Reading a nanobody interface on a DUF7793 protein

The starting design is a 115-residue nanobody, modelled against a helical face of a DUF7793 domain-containing protein from Bacteroidota. Every structure and binding verdict here comes from computation, not from experiment.

Target sequence: MRKIELRAFTTWVGDNEICYTVVKPNAVVELTDAMENTSAVKELSEGKVYPMLVNLKEIKSITKEARDHFAMQNRTPGVNAMALLIKSPSSTIIGNFFLGLHKSSVPAKLFTNEEKAITWLKQFHKK

Starting nanobody: QVQLQESGGGLVQPGGSLRLSCAASGSISSVFLYGWYRQPPGKQREWVATITRTGLTFYADSVKGRFAISRDNAKNTVYLQMNDLKPEDTAVYYCNAKRDGYESWGQGTQVTVSS

Predicted complex (target, then binder):
């Protein structure tokens, strides 16, 4: 299993054919971090397309530019759906991501339960 | 230990073009992003354009459609083609490389757009 370590993320494709991006503890995610992640996902996907689980439980904050980066279609190569795993529905981080979800180029949904997020993502596996 | 050297700056009239080059050397195989930044007189450094190691390109809104970032892997060189230059593009332009926890900057090249 090949994992790519970035400044703000760890990213890999799991055996269940889900692309995982885990935000590092207390990370402030900026635009260049988002660009690094997009490049890493493109590299790991190797021309295939995967649903993606983004684990945001330990995030400190994300800039508007970084959030908007993920919403644009040309910035999610190799991804056909995103599940955003958060610590709590009342978090101020949710507000920032929720503003971006309405503009997402792929289906995107918030979850507090990882198992439910994975179940939802599996609906996007291609056969 | 990535070293970056910019070239290609100069004085140009409004509407003109310049091509900046950034030669990269050292431990470049693990670079994830190359970028161009600029510092206008009296202002903070601002992002201009980025190219990823997988070839994706990104641009600041102020330069979209006028500037193009590219790379030549054989020469380990990143380019910024600047067209339709405006006085507002006057700045010192810096090349930047990002890799696993490290960031490297060039010394900069001056671009002046003036009649």

Numbering runs sequentially along each chain, with no antibody scheme applied. Most contacts fall on the target helix spanning Leu31 to Glu43. Near its start, the nanobody's Leu33, Trp47, Thr50 and Phe58 gather around target Met35, while Lys98 of CDR3 meets target Thr32. CDR2 covers the far end, at target Ser39, Lys42 and Glu43, and Phe32 of CDR1 reaches toward target Ile4 and Leu6. Each trial changes the nanobody and is compared with the parent, meaning the best design so far.

Trial 1. Problem: Asp100, in CDR3, only grazes target Glu5. Does Asp100Asn give better predicted affinity than the parent has? Solution: Yes, predicted affinity is better, and the change is carried forward. Asn100 remains at the fringe, brushing target Glu5, Leu6, Arg7 and Lys24. Such faint contacts explain little, though removing a negative charge near Glu5 may ease repulsion.

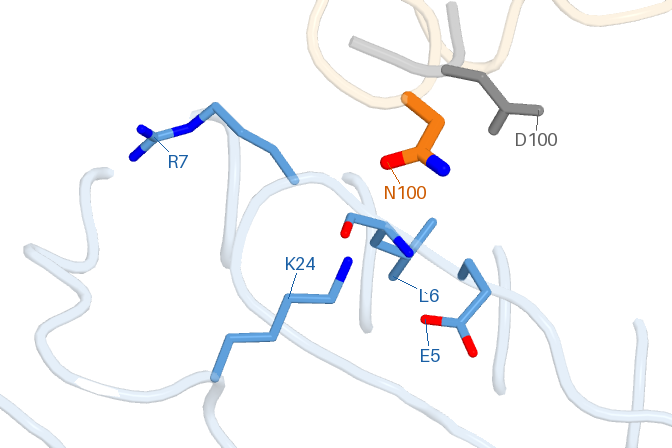
Asp100Asn beside target Glu5, Leu6, Arg7 and Lys24, with the old side chain gray, the new one orange and target residues blue. The close-ups each come from a single predicted structure, whose polar contacts are dashed; some don't hold up in repeat predictions, and the text doesn't count them.

Trial 2. Problem: Leu33, in CDR1, rests against target Thr32, Met35 and Glu36. Before Leu33Ala goes on an order sheet, is it expected to hurt binding? Solution: Yes, predicted binding suffers badly, and Leu33 stays. The variant cannot be placed on the target with confidence. Alanine's methyl group is probably too short to fill the space leucine occupies against the helix.

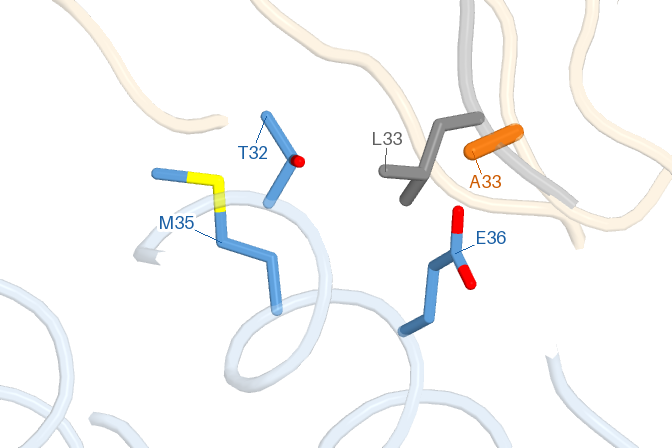
Leu33Ala with target Thr32, Met35 and Glu36.

Trial 3. Problem: The nanobody's Phe32 lies against target Ile4, Leu6 and Glu36. What is the verdict on Phe32Tyr? Solution: Unfavorable, with weaker predicted binding, so the parent stands. Tyr32 keeps Ile4 and Leu6 but loses touch with Glu36. The added hydroxyl may make the ring sit differently, giving up the helix contact without finding a hydrogen-bond partner.

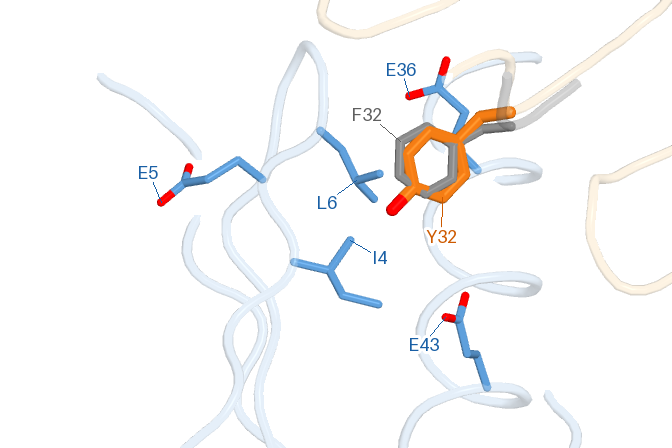
Phe32Tyr with target Ile4, Glu5, Leu6, Glu36 and Glu43.

Trial 4. Problem: Arg53, in CDR2, forms a salt bridge with target Glu43. Does Arg53Ser improve on the parent's predicted affinity? Solution: No, predicted affinity is far poorer, and Arg53 stays. No reliable binding arrangement emerges. Serine has neither the reach nor the charge to pair with Glu43 as arginine does, which suggests that this bridge helps secure CDR2.

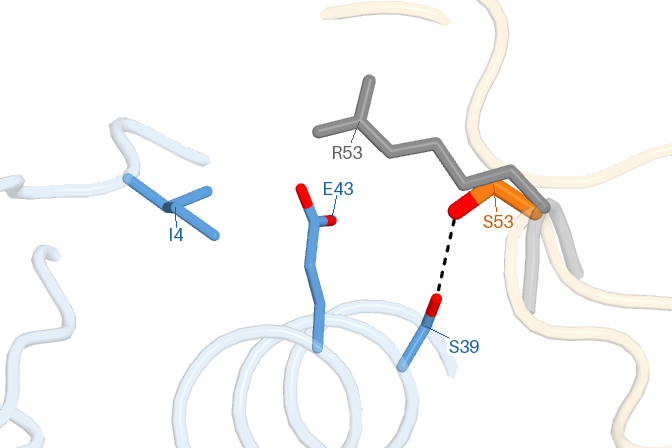
Arg53Ser with target Ile4, Ser39 and Glu43.

Trial 5. Problem: The parent still has Phe32 against target Ile4, Leu6 and Glu36. Would Phe32Trp be expected to hurt binding? Solution: No, the prediction is essentially neutral, and the parent is kept. Trp32 holds the same partners and adds target Ser39 and Ala40. The larger ring fits, but covering more surface here apparently brings no net benefit.

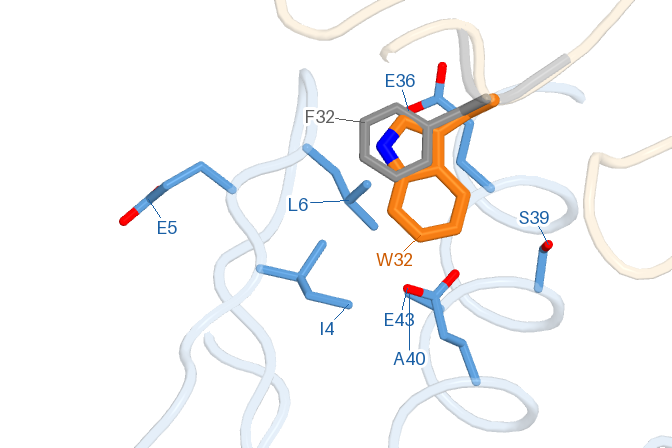
Phe32Trp with target Ile4, Leu6, Glu36, Ser39 and Ala40.

Trial 6. Problem: Thr50, in CDR2, sits against target Met35. What is the verdict on Thr50Phe? Solution: Unfavorable: predicted binding weakens, and Thr50 stays. Phe50 touches target Thr32, Met35 and Glu36, and the nanobody shifts. Its Phe32 picks up target Ser39 and Glu43, but its Leu33 comes away from Thr32 and Met35, and its Trp47 from Leu31. The ring seems to crowd into space that leucine already uses well.

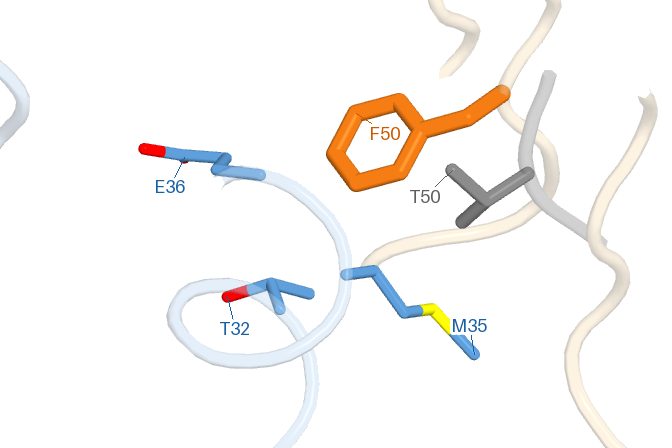
Thr50Phe with target Thr32, Met35 and Glu36.

Trial 7. Problem: The nanobody's Phe32 offers a nonpolar ring to target Ile4, Leu6 and Glu36. Does Phe32Asn give better predicted affinity than the parent has? Solution: Yes, predicted affinity improves, and this becomes the parent. Asn32 gives up Ile4 and Leu6 but hydrogen-bonds to Glu36, while the nanobody's Thr54 gains a backbone hydrogen bond with target Ser39. Glu36 may be the partner that matters: tyrosine loses it and falls behind, tryptophan keeps it and draws level, and asparagine suits its carboxylate.

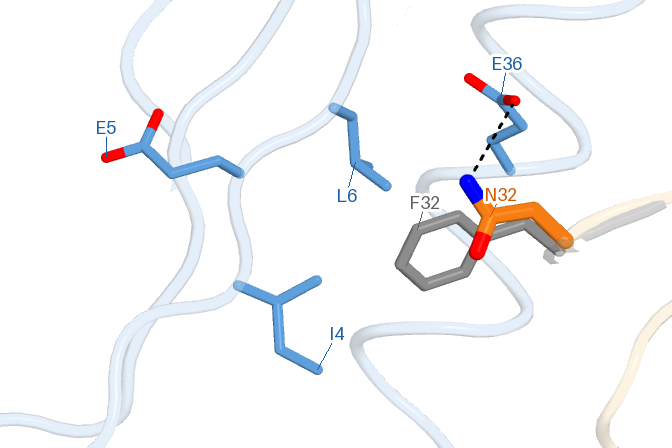
Phe32Asn with target Ile4, Glu5, Leu6 and Glu36.

Trial 8. Problem: Next to the new Asn32, Leu33 still covers target Thr32, Met35 and Glu36. Before ordering Leu33Ser, should we expect it to hurt binding? Solution: Yes, predicted binding suffers greatly, so the change is dropped. Ser33 hydrogen-bonds to Glu36 but leaves Thr32 and Met35. The nanobody's Asn32 trades Glu36 for the target's Glu5 backbone and Leu6, and its Thr50 loses Met35. The new bond probably just replaces that of Asn32, while nonpolar packing is lost.

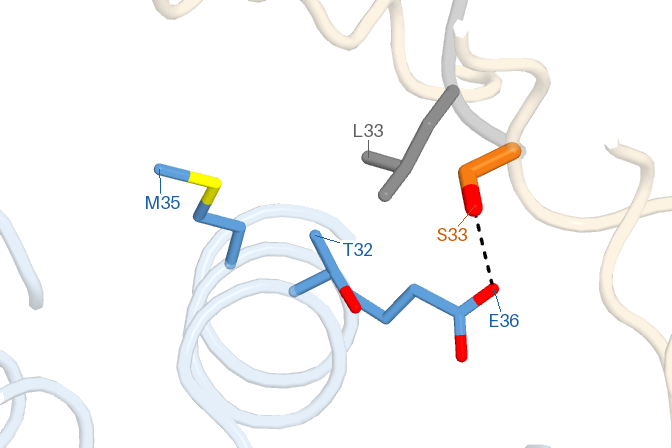
Leu33Ser with target Thr32, Met35 and Glu36.

Trial 9. Problem: The parent's Leu33 spans target Thr32, Met35 and Glu36 with a branched, nonpolar side chain. What is the verdict on Leu33Pro? Solution: Strongly unfavorable, with much weaker predicted binding, and the parent stands. The variant's position on the target is uncertain. Proline is largely nonpolar, but it lacks leucine's reach and may also distort the backbone.

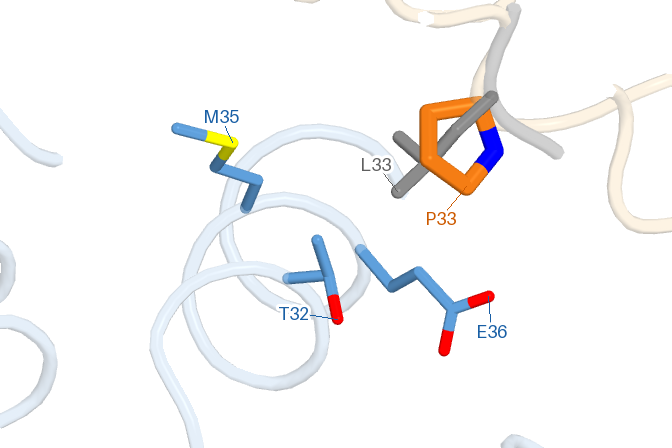
Leu33Pro, laid onto the parent's pose, with target Thr32, Met35 and Glu36.

Trial 10. Problem: Thr57, in CDR2, makes no consistent contact with the target. Does Thr57Leu raise predicted affinity above the parent's? Solution: No, predicted affinity is about equal, and Thr57 is retained. Leu57 finds no lasting partner either. The side chain probably points away from the interface, where extra nonpolar surface has nothing to bury against.

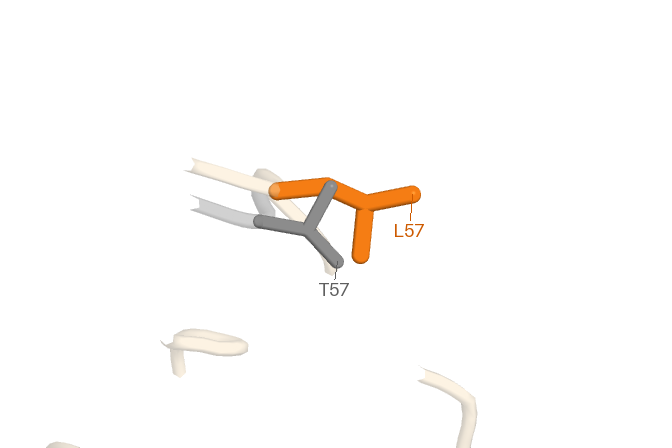
Thr57Leu, with no target residue near enough to be drawn.

Trial 11. Problem: Thr54, in CDR2, hydrogen-bonds to target Ser39, makes backbone hydrogen bonds with Ser39 and Lys42, and nestles against both and Glu43. Is Thr54Lys expected to hurt binding? Solution: Yes, predicted binding suffers severely, and Thr54 stays. Lys54 only leans on Glu43, with no salt bridge, and the hydrogen bonds disappear. The nanobody's Phe58 gains target Thr38, evidently too little to compensate. A long, positive side chain likely fits poorly in this snug spot beside target Lys42.

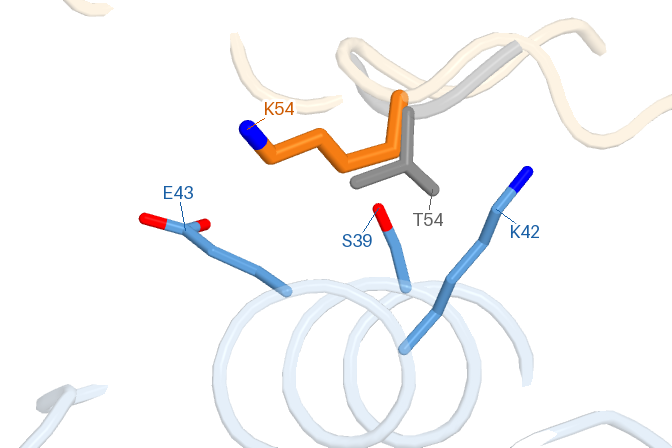
Thr54Lys with target Ser39, Lys42 and Glu43.

Trial 12. Problem: Lys98, in CDR3, touches target Thr32. What is the verdict on Lys98Arg? Solution: Favorable: predicted binding improves, and the change joins the parent. Arg98 hydrogen-bonds to Thr32, lies against Thr32 and Glu36, and forms salt bridges with target Asp33 and Glu36. Its broad guanidinium group can engage several oxygens at once, which seems to outweigh the nearby positive charge of target Arg7.

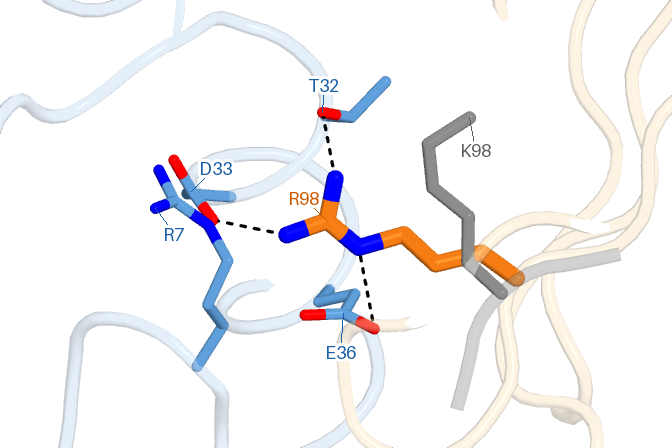
Lys98Arg with target Arg7, Thr32, Asp33 and Glu36.

Trial 13. Problem: The nanobody's Arg98 now binds target Thr32, Asp33 and Glu36 in the model, close to the like charge of Arg7. Does Arg98Gln give better predicted affinity than the parent has? Solution: No, predicted affinity is far poorer, and Arg98 stays. Gln98 avoids the repulsion but keeps only a simple contact with Thr32. The lost salt bridges and hydrogen bond appear to be worth much more than that relief.

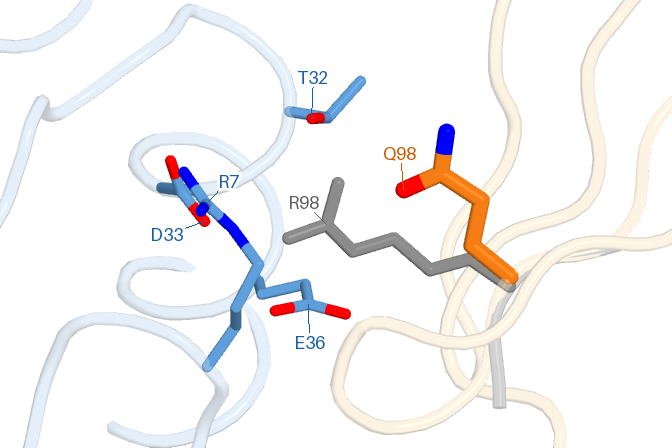
Arg98Gln with target Arg7, Thr32, Asp33 and Glu36.

Trial 14. Problem: In CDR2, Arg53 still pairs with target Glu43. Before Arg53Thr is ordered, is it predicted to hurt binding? Solution: Yes, predicted binding suffers, and the parent is kept. Thr53 has no stable contact, and neighboring Thr54 stops pressing against target Lys42 and Glu43. As with serine, a short neutral residue seems unable to hold this loop close. The drop is smaller than serine's, but the parents differ, so the two are not directly comparable.

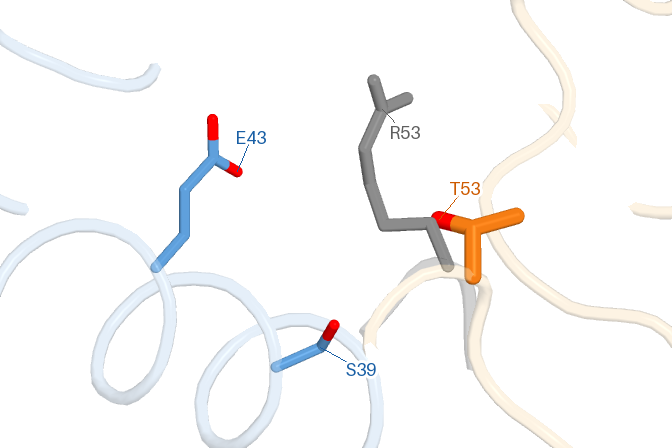
Arg53Thr with target Ser39 and Glu43.

Trial 15. Problem: The nanobody's Leu33 contacts target Thr32, Met35 and the acidic Glu36. What is the verdict on Leu33Arg? Solution: Very unfavorable, with far weaker predicted binding, so Leu33 stays. The variant settles into no dependable pose. Arginine probably brings too much length and charge beside Met35. Taken with alanine, serine and proline, this suggests that both leucine's shape and its nonpolar character matter.

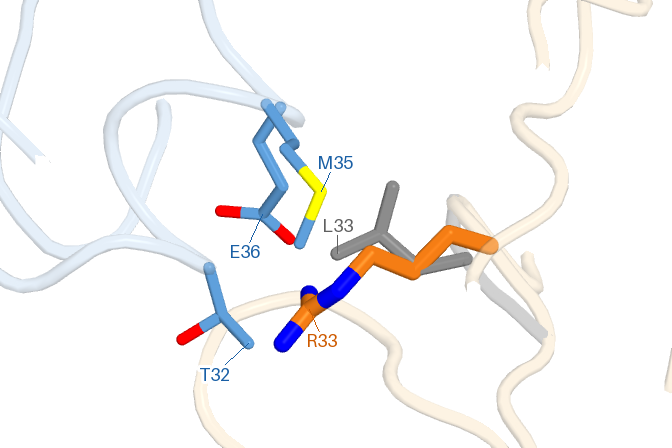
Leu33Arg, laid onto the parent's pose, with target Thr32, Met35 and Glu36.

Trial 16. Problem: Leu56, in CDR2, lies across target Thr38 and Lys42. Does Leu56Glu improve on the parent's predicted affinity? Solution: No, predicted affinity is poorer, and Leu56 is retained. Glu56 forms a salt bridge with Lys42 but leaves Thr38. The nanobody's Thr52 also loses its hydrogen bond to target Ser39, and its Thr54 no longer packs against Lys42 and Glu43. A probably exposed charge pair seems a poor trade for a closely seated loop.

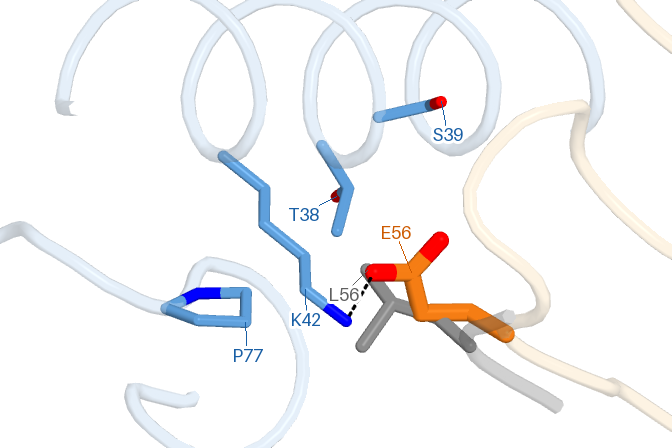
Leu56Glu with target Thr38, Ser39, Lys42 and Pro77.

The best design overall comes from trial 12 and carries Phe32Asn/Lys98Arg/Asp100Asn. It is predicted to bind far better than the starting design, with a confidently modelled interface.

Final nanobody: QVQLQESGGGLVQPGGSLRLSCAASGSISSVNLYGWYRQPPGKQREWVATITRTGLTFYADSVKGRFAISRDNAKNTVYLQMNDLKPEDTAVYYCNARRNGYESWGQGTQVTVSS

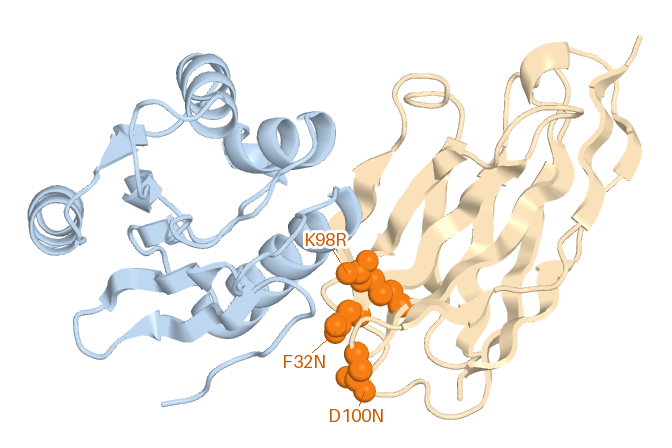
The final complex, with the target pale blue, the nanobody pale orange and the side chains that differ from the start as orange spheres.

For this target, the predictions favor a binder that matches the helix section by section. Around target Met35 they favor nonpolar packing from Leu33, with a small residue such as Thr50 beside it. Trp47 and Phe58 flank this patch, though neither is varied here. At target Thr32, Asp33 and Glu36 they favor hydrogen-bond donors and positive charge, supplied by Asn32 and Arg98, with neutral Asn100 at the edge. Toward target Thr38, Ser39, Lys42 and Glu43 they favor a close-fitting CDR2, with the hydroxyls of Thr52 and Thr54, the positive charge of Arg53 and the nonpolar Leu56.

They argue against shortening or charging binder position 33, putting a bulky ring at 50, placing lysine at 54 or glutamate at 56, and replacing either interface arginine with a neutral residue. A new hydrogen bond, salt bridge or patch of contact tends to be favored only when the neighboring residues keep their hold on the helix.